Designing an antibody against a Limosilactobacillus thioesterase

The target is an acyl-ACP thioesterase domain-containing protein from Limosilactobacillus, possibly just one domain of it. The site combines a loop, stretches of strand and the edge of a helix.

Target sequence: MKFREKIITAYQAPKVKRVPRGRRPKPIAADVLLTEKRYHVRYFDLDANRHVNNARYFDWLLDPLGEQFLTTHQLKSFSIQYHQEVRADHDITSEFTMADPHTSLHQIKSNGKLCTKAKFSWLG

Starting antibody Fv: VH: QVQLVQSGSEVKKPGASVTVSCKASGYISTNSPIHWVRQAPGQGLEWIGWISIDDDNTNYGQKFEDRVSMTRETSISTAYMELRSLRSDDTAVYYCLTRRLKNSNLFVYWGQGTLVTVSS VL: DIQMTQSPSTLSASVGDRVTITCRASQTIIDALAWYQQKPGKAPNILIYKASSLANGVPARFSGGGSGTEFTLTISGLQPDDFATYYCQQNYMYTHTFGQGTKVEIK

Co-folded model of the target and the binder:
Amino acid sequence: MKFREKIITAYQAPKVKRVPRGRRPKPIAADVLLTEKRYHVRYFDLDANRHVNNARYFDWLLDPLGEQFLTTHQLKSFSIQYHQEVRADHDITSEFTMADPHTSLHQIKSNGKLCTKAKFSWLG
Amino acid sequence: QVQLVQSGSEVKKPGASVTVSCKASGYISTNSPIHWVRQAPGQGLEWIGWISIDDDNTNYGQKFEDRVSMTRETSISTAYMELRSLRSDDTAVYYCLTRRLKNSNLFVYWGQGTLVTVSS
Amino acid sequence: DIQMTQSPSTLSASVGDRVTITCRASQTIIDALAWYQQKPGKAPNILIYKASSLANGVPARFSGGGSGTEFTLTISGLQPDDFATYYCQQNYMYTHTFGQGTKVEIK
């Protein structure tokens, strides 16, 4: 069930089994319709260096998959490619599509500009 | 305006192969996939697959994986769909289509259709 | 592949009627659903995408609803031009499957 704890542990933890880094994500084709959610970037989403907290990035990337998916799948590997920093007081969209039952492809955009691409591989 | 023009109708025997072409004109995005859909006489729409501009990205419906190949020739803005080992139940109108999201609006452009008839 | 099941298969209605077509997915597709209209001898036209977003130029009498596994297309005030066959399609996965279609006929 614990999707957020598994993600945070895998991303941050030298003391727990580390989720392997996958291959770099390819671009999602421009006309593929994506499932999306919008988020407002708050001041408290930033760390002391004005960078968005890594845990927040994972929350935004994975939340659109929904509870049913996240509670029935286990993260196998991921790859994240950063293009632009996300700014406070701006809205972002987190978009995804399923390339196959075990692979999700994700983008974060702000003001129509690509900020982040990600690929997640899942055990199910 | 985006326009998709397909090759003409074909008559084939069982066991043969057919290739249908789809030429795009007007606004042509190098990263827009071409989808292929068929419709047997009196039947519903059946999605076959799509090919993206990226050279490694084809995605086929499970029913067609073993028999279909999709390719593109970007220099002439043309996509191709080959269906092998034809059977009589492959008789259908075959369509290509592409989608464009512009200014928060979705546009879907269809080719005129290509009738493929498979008979002994 | 994700299976899409429409109901009813055929629907008889009169001009001015309110009609509703249902589409069910074999697994959750969240809101990744489109509706198409097709008239005999013609390619389909997009009506709705993302479950409820109206495509460009589509009359306001068309509306889409639902999410997850159950979706509806509603036509409020059926017009003569609306007698056609309607298909749902999911695009949650790269394999974009169609429903089997619903024919709307004049009563």
């Amino acid at each position: 069930m614990k999707f957020r704890e598994k993600i945070i542990t895998a991303y941050q933890a030298p003391k727990v089994k580390r989720v392997p880094r996958g291959r770099r994500p390819k671009p999602i084709a421009a006309d593929v319709l994506l499932t999306e959610k919008r988020y407002h970037v708050r001041y408290f989403d930033l760390d002391a260096n004005r960078h968005v907290n890594n845990a927040r990035y994972f929350d935004w990337l994975l939340d659109p998959l929904g509870e049913q998916f996240l509670t029935t799948h286990q993260l196998k590997s991921f790859s994240i490619q950063y293009h632009q920093e996300v700014r406070a007081d701006h809205d972002i969209t987190s978009e995804f599509t399923m390339a196959d039952p075990h692979t999700s492809l994700h983008q974060i955009k702000s003001n129509g500009k690509l900020c982040t691409k990600a690929k997640f591989s899942w055990l199910g | 305006q985006v326009q998709l023009v397909q090759s003409g109708s074909e008559v084939k025997k069982p066991g043969a192969s057919v290739t249908v072409s789809c030429k795009a004109s007007g606004y042509i995005s190098t990263n827009s996939p071409i989808h292929w859909v068929r419709q047997a006489p009196g039947q519903g729409l059946e999605w076959i697959g799509w090919i993206s501009i990226d050279d490694d990205n084809t995605n086929y419906g499970q029913k067609f994986e073993d028999r279909v190949s999709m390719t593109r020739e970007t220099s002439i803005s043309t996509a191709y769909m080959e269906l092998r080992s034809l059977r009589s139940d492959d008789t259908a109108v075959y369509y290509c289509l592409t989608r464009r999201l512009k200014n928060s609006n979705l546009f879907v452009y269809w080719g005129q259709g290509t009738l493929v008839t498979v008979s002994s | 592949d994700i299976q899409m099941t429409q109901s009813p298969s055929t629907l008889s209605a009169s001009v001015g009627d309110r009609v509703t077509i249902t589409c069910r997915a074999s697994q959750t597709i969240i809101d990744a659903l489109a509706w198409y209209q097709q008239k005999p001898g013609k390619a389909p036209n997009i009506l709705i995408y993302k479950a409820s977003s109206l495509a460009n130029g589509v009359p306001a009498r068309f509306s889409g609803g639902g999410s997850g596994t159950e979706f509806t297309l509603t036509i409020s005030g059926l017009q003569p031009d609306d007698f056609a066959t309607y298909y749902c399609q999911q695009n949650y996965m790269y394999t974009h499957t169609f429903g089997q279609g619903t024919k709307v006929e004049i009563k």

Structures and effects on binding are all computed, presumably reasonable guesses rather than measurements. H: and L: mark heavy and light chain residues, numbered sequentially along each chain, while target residues have no prefix. Each design is compared with the baseline, the best design so far.

1. What does L:p.Asp31Glu/L:p.Lys50Leu/L:p.Tyr92Ser do to the starting antibody? Result: it is a far poorer predicted binder. No reliable pose emerges. In the baseline, L:Lys50 forms a salt bridge with Glu36, and L:Tyr92 lies against Phe96 and Met98. Leucine has no charge and serine no ring, so either loss could matter.

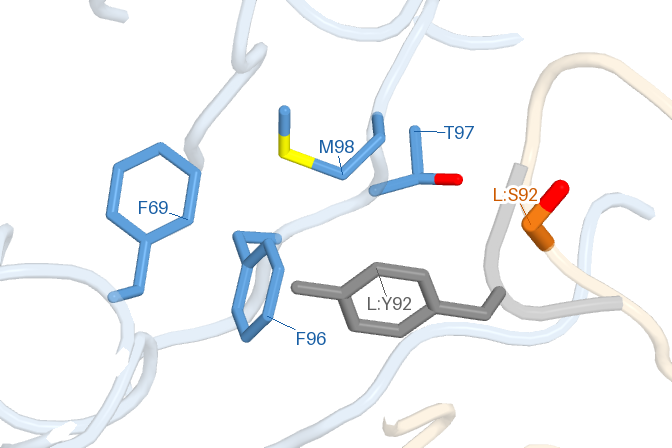
L:p.Tyr92Ser laid onto the baseline pose near Phe96, Thr97 and Met98, with the old side chain gray, the new one orange and target residues blue. Here and below, any dashes link polar atoms that lie close in one sampled model; the text counts only contacts that most of the models share.

2. How does H:p.Arg100Gln/H:p.Leu101Ile fare in CDR-H3? Result: it outperforms in silico and becomes the baseline. H:Ile101 meets Leu33, where the leucine had no steady contact, and H:Asn31 gains contact with Ala30. Position H:100 only grazes Asp31, before and after. The added hydrophobic contact may help, though neither swap is tested alone.

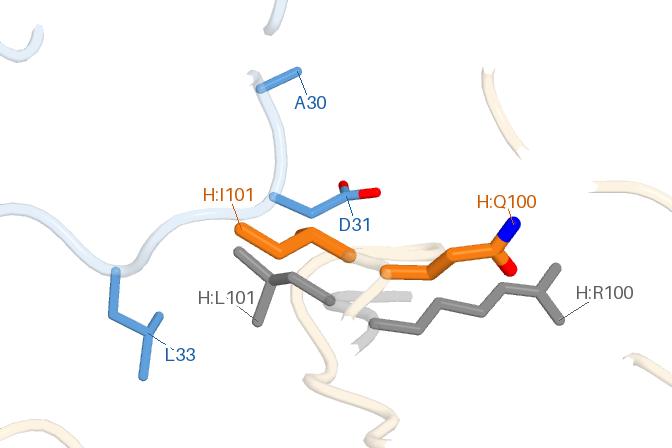
H:p.Arg100Gln/H:p.Leu101Ile with Ala30, Asp31 and Leu33.

3. What comes of H:p.Ser32Pro/H:p.Asp54Asn/H:p.Arg99Pro? Result: the design underperforms badly in silico. It has no dependable pose. Previously H:Asp54 touched Pro27, H:Arg99 rested against Asp31, and H:Ser32 brushed it. Proline restricts the backbone and lacks an amide hydrogen, so it may distort these loops.

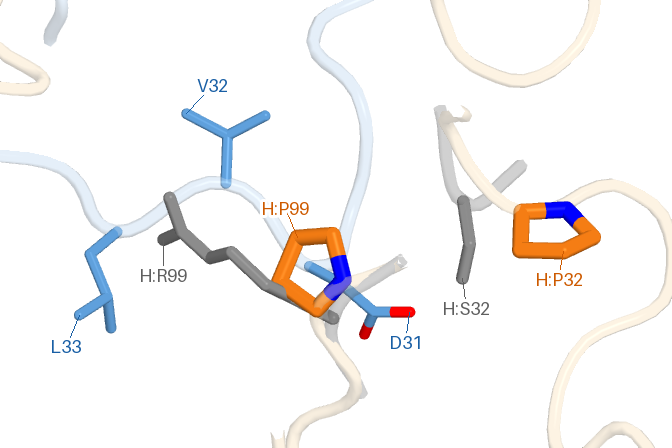
H:p.Ser32Pro/H:p.Arg99Pro laid onto the baseline pose near Asp31, Val32 and Leu33.

4. What about H:p.Ser29Phe/L:p.Ala32Leu/L:p.Tyr94Leu? Result: this is a poorer predicted binder. H:Phe29, like the serine, finds no steady partner. L:Leu32 presses against Thr35 and Phe96, whereas alanine only skimmed Thr35. L:Leu94 keeps the backbone hydrogen bond with Met98 but loses tyrosine's contact with Leu105. The pose shifts, and the heavy chain gives up contacts with Ala30 and Leu33.

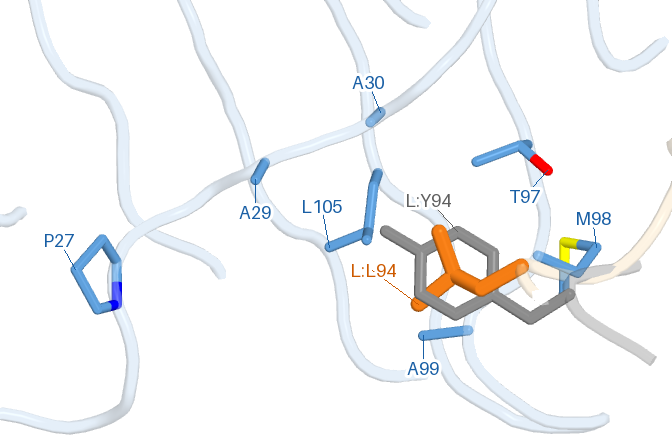
L:p.Tyr94Leu with Thr97, Met98, Ala99 and Leu105.

5. And L:p.Ala32Leu/L:p.Tyr94Leu on their own? Result: the pair also underperforms in silico. L:Leu32 now touches Leu34, L:Leu94 again misses Leu105, and the salt bridge from L:Lys50 to Glu36 disappears. The light chain swaps are therefore enough to cause a setback.

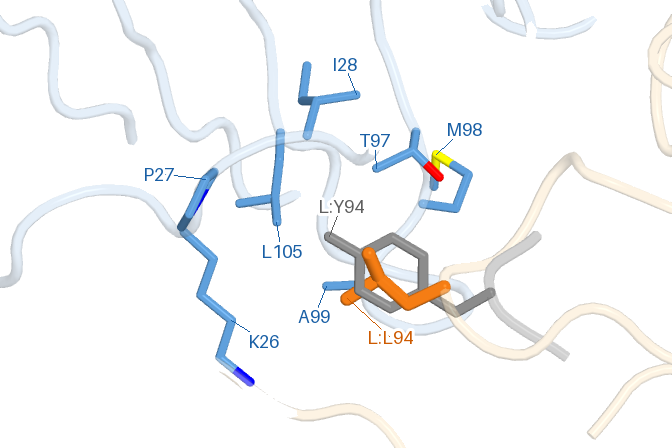
L:p.Tyr94Leu with Ile28, Thr97, Met98, Ala99 and Leu105.

6. Where does H:p.Asn57Leu/L:p.Tyr94Asn lead? Result: to a much poorer predicted binder. The model cannot place it reliably. H:Asn57 only brushed Lys26, while L:Tyr94 covered Thr97, Ala99 and Leu105. A short, polar asparagine probably suits that largely nonpolar patch poorly.

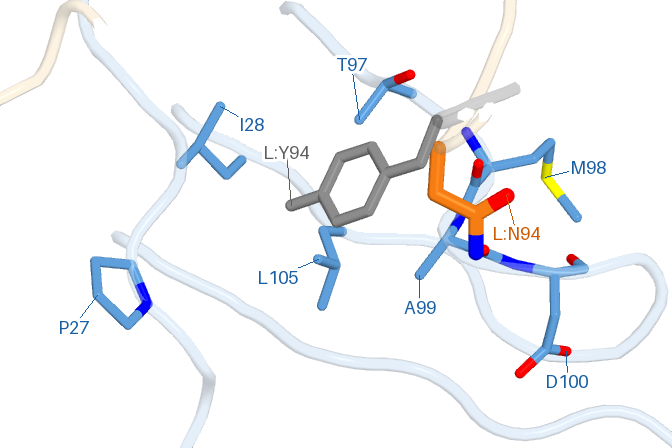
L:p.Tyr94Asn laid onto the baseline pose near Thr97, Ala99 and Leu105.

7. What is the effect of H:p.Ser32Arg/H:p.Asn57Asp/L:p.Thr95Arg? Result: a better predicted binder, which takes over as the baseline. In CDR-H1, H:Arg32 forms a salt bridge with Asp31, which serine hardly reached, while H:Arg99 loses its hold there. H:Asp57 and L:Arg95 have no steady target contacts. Charge pairing is a plausible explanation, but no swap is isolated.

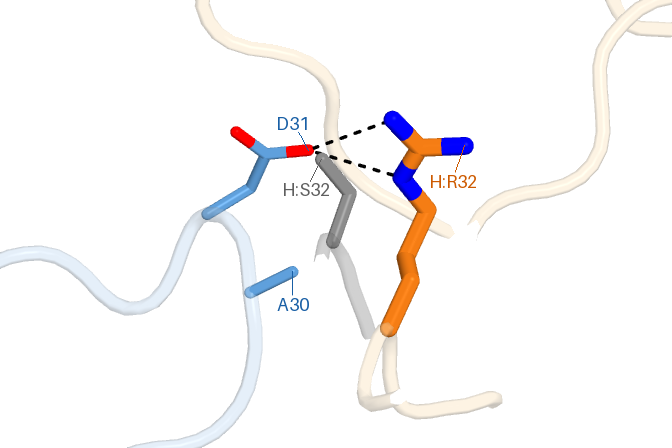
H:p.Ser32Arg with Ala30 and Asp31.

8. What does L:p.Tyr94Leu do alone? Result: it underperforms in silico by a wide margin. Leucine retains Thr97, Ala99 and the Met98 backbone bond, yet again loses Leu105. H:Ile101 also loses a backbone hydrogen bond to Asp31, and a new salt bridge from H:Asp57 to Lys26 does not compensate. Hydrophobicity alone seems insufficient at this CDR-L3 position, where the ring's reach probably matters.

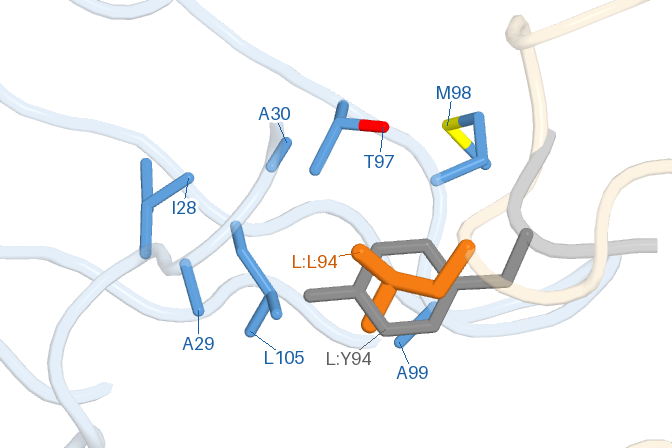
L:p.Tyr94Leu with Ala29, Thr97, Met98, Ala99 and Leu105.

9. How does H:p.Thr30Asn/H:p.Arg32Gly/L:p.Tyr94Ala compare? Result: its predicted binding is poorer. L:Ala94 hydrogen-bonds through its backbone but no longer covers Thr97, Ala99 or Leu105. H:Gly32 forfeits the Asp31 salt bridge, which H:Arg99 picks up, and H:Asn30 reaches Gly112 in a shifted pose. Backbone bonding apparently cannot replace the lost side chains.

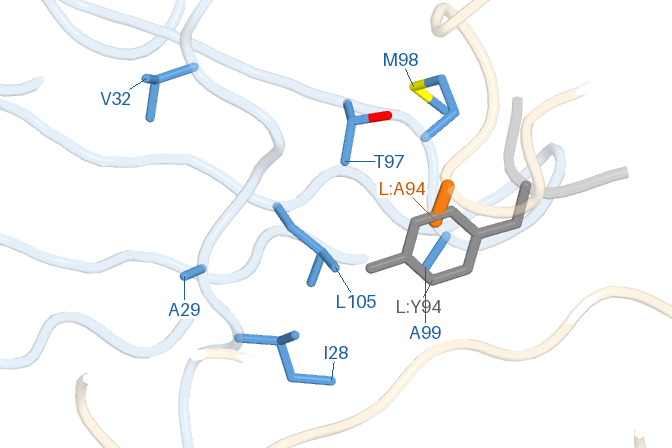
L:p.Tyr94Ala with Thr97, Met98, Ala99 and Leu105.

10. What follows from H:p.Leu106Gly/L:p.Ala32Ile/L:p.Asn91Gly? Result: the design falls far below the baseline in silico. H:Leu106 and L:Asn91 both rested against Leu33, and the glycines keep little or none of that contact. L:Ile32 touches Leu33, Thr35 and Phe96, but the pose moves and L:Ile30 loses Thr35 and Phe96. Added bulk at L:32 may displace a useful neighbor.

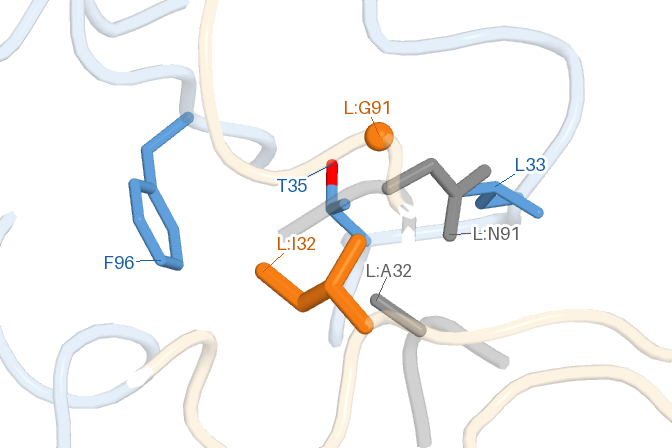
L:p.Ala32Ile/L:p.Asn91Gly with Leu33, Thr35 and Phe96.

11. How about H:p.Arg99Tyr/L:p.Asn91Leu? Result: it is a far poorer predicted binder. No trustworthy pose is found. Leucine might seem a natural partner for Leu33, but it lacks asparagine's polar amide, and tyrosine removes a positive charge near Asp31. The contacts cannot show which matters.

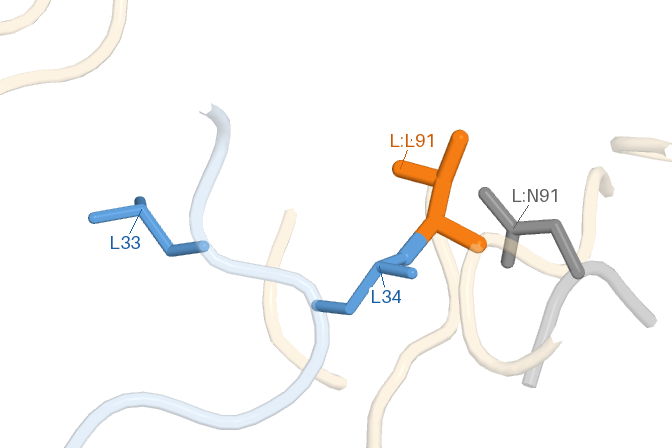
L:p.Asn91Leu laid onto the baseline pose near Leu33 and Leu34.

12. What happens with H:p.Asn31Val/H:p.Leu106Trp/L:p.Ile30Asn? Result: it underperforms heavily in silico. L:Ile30 sat against Thr35 and Phe96, which asparagine merely skims, plausibly weakening a hydrophobic contact. H:Trp106 still meets Leu33, but L:Tyr49 no longer does, perhaps through crowding. H:Val31 loses a faint contact with Ala30.

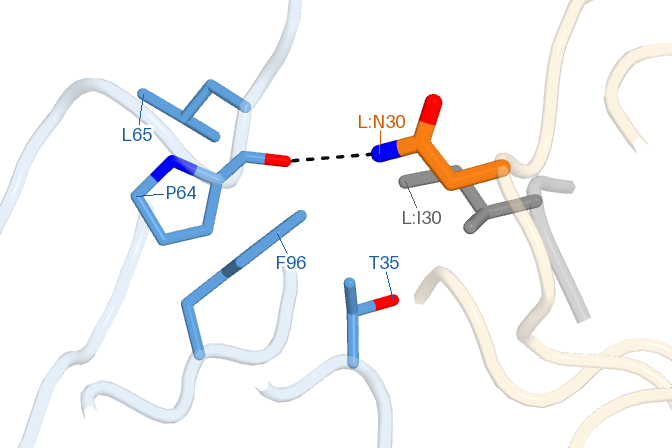
L:p.Ile30Asn with Thr35, Pro64 and Phe96.

13. What does H:p.Pro33Leu change? Result: it outperforms in silico and is carried forward as the baseline. Proline touched Ala29, while leucine covers Ala30 too, and L:Tyr94 gains a hydrogen bond to the Ala29 backbone. The longer nonpolar side chain seems to suit these small alanines. The H:Arg32 salt bridge and the H:Ile101 backbone bond to Asp31 both vanish, so neither appears essential.

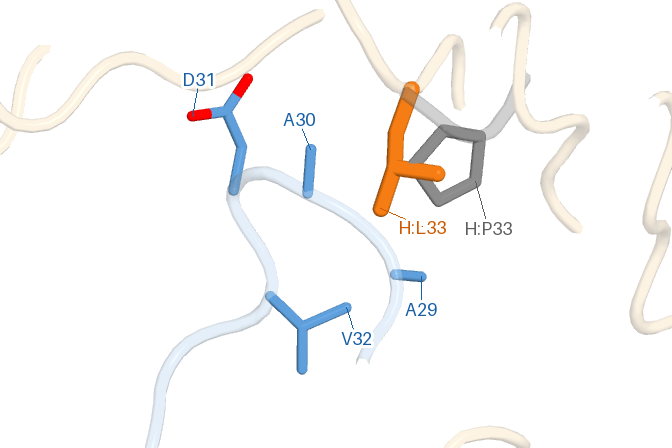
H:p.Pro33Leu with Ala29, Ala30, Asp31 and Val32.

14. How does H:p.Leu106Phe/L:p.Tyr92Thr/L:p.Tyr94Arg perform? Result: predicted binding is much poorer. The model settles on no credible pose. The swaps alter a partner of Leu33 and remove the rings that covered Phe96 and Met98 on one side and Val32, Ala99 and Leu105 on the other. Small threonine and charged arginine are probably poor substitutes.

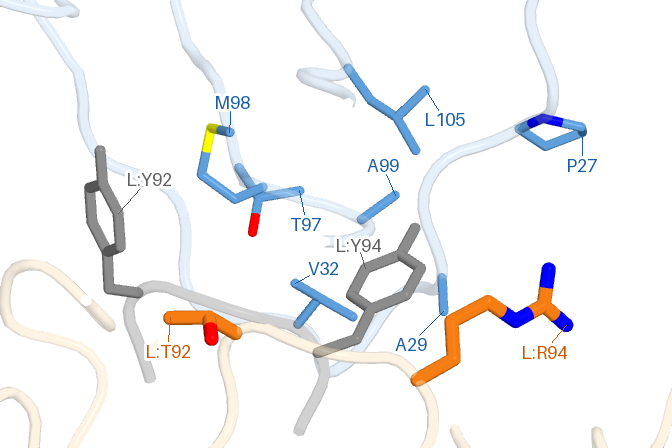
L:p.Tyr92Thr/L:p.Tyr94Arg laid onto the baseline pose near Val32, Thr97, Met98, Ala99 and Leu105.

The best overall is design 13, which carries H:p.Ser32Arg/H:p.Pro33Leu/H:p.Asn57Asp/H:p.Arg100Gln/H:p.Leu101Ile/L:p.Thr95Arg. It is a far better predicted binder than the start, with a confidently modelled interface.

Final sequence: VH: QVQLVQSGSEVKKPGASVTVSCKASGYISTNRLIHWVRQAPGQGLEWIGWISIDDDDTNYGQKFEDRVSMTRETSISTAYMELRSLRSDDTAVYYCLTRQIKNSNLFVYWGQGTLVTVSS VL: DIQMTQSPSTLSASVGDRVTITCRASQTIIDALAWYQQKPGKAPNILIYKASSLANGVPARFSGGGSGTEFTLTISGLQPDDFATYYCQQNYMYRHTFGQGTKVEIK

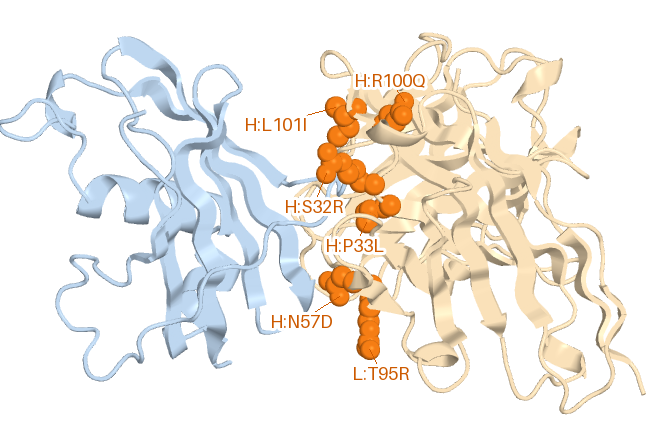
The whole final complex, with the target pale blue, the binder pale orange and side chains that differ from the start as orange spheres.

For this target, the predictions favor a CDR-L3 that hydrogen-bonds to the Met98 backbone, with tyrosine at L:92 against Phe96 and Met98, tyrosine at L:94 reaching Leu105, and L:Met93 beside Pro101. They also favor leucine at H:33, covering Ala29 and Ala30 with H:Trp50 alongside. The evidence is clearest for L:94 and H:33, where single swaps are tested.

Less directly, they favor keeping hydrophobic L:Ile30 against Thr35 and Phe96, medium-sized H:Leu106 and L:Asn91 around Leu33, and positive L:Lys50 opposite Glu36. A salt bridge to Asp31 appears optional. They argue against replacing either CDR-L3 tyrosine and, from combined swaps only, against enlarging L:Ala32, putting glycine or aromatic rings at H:106, or introducing prolines at H:32 and H:99.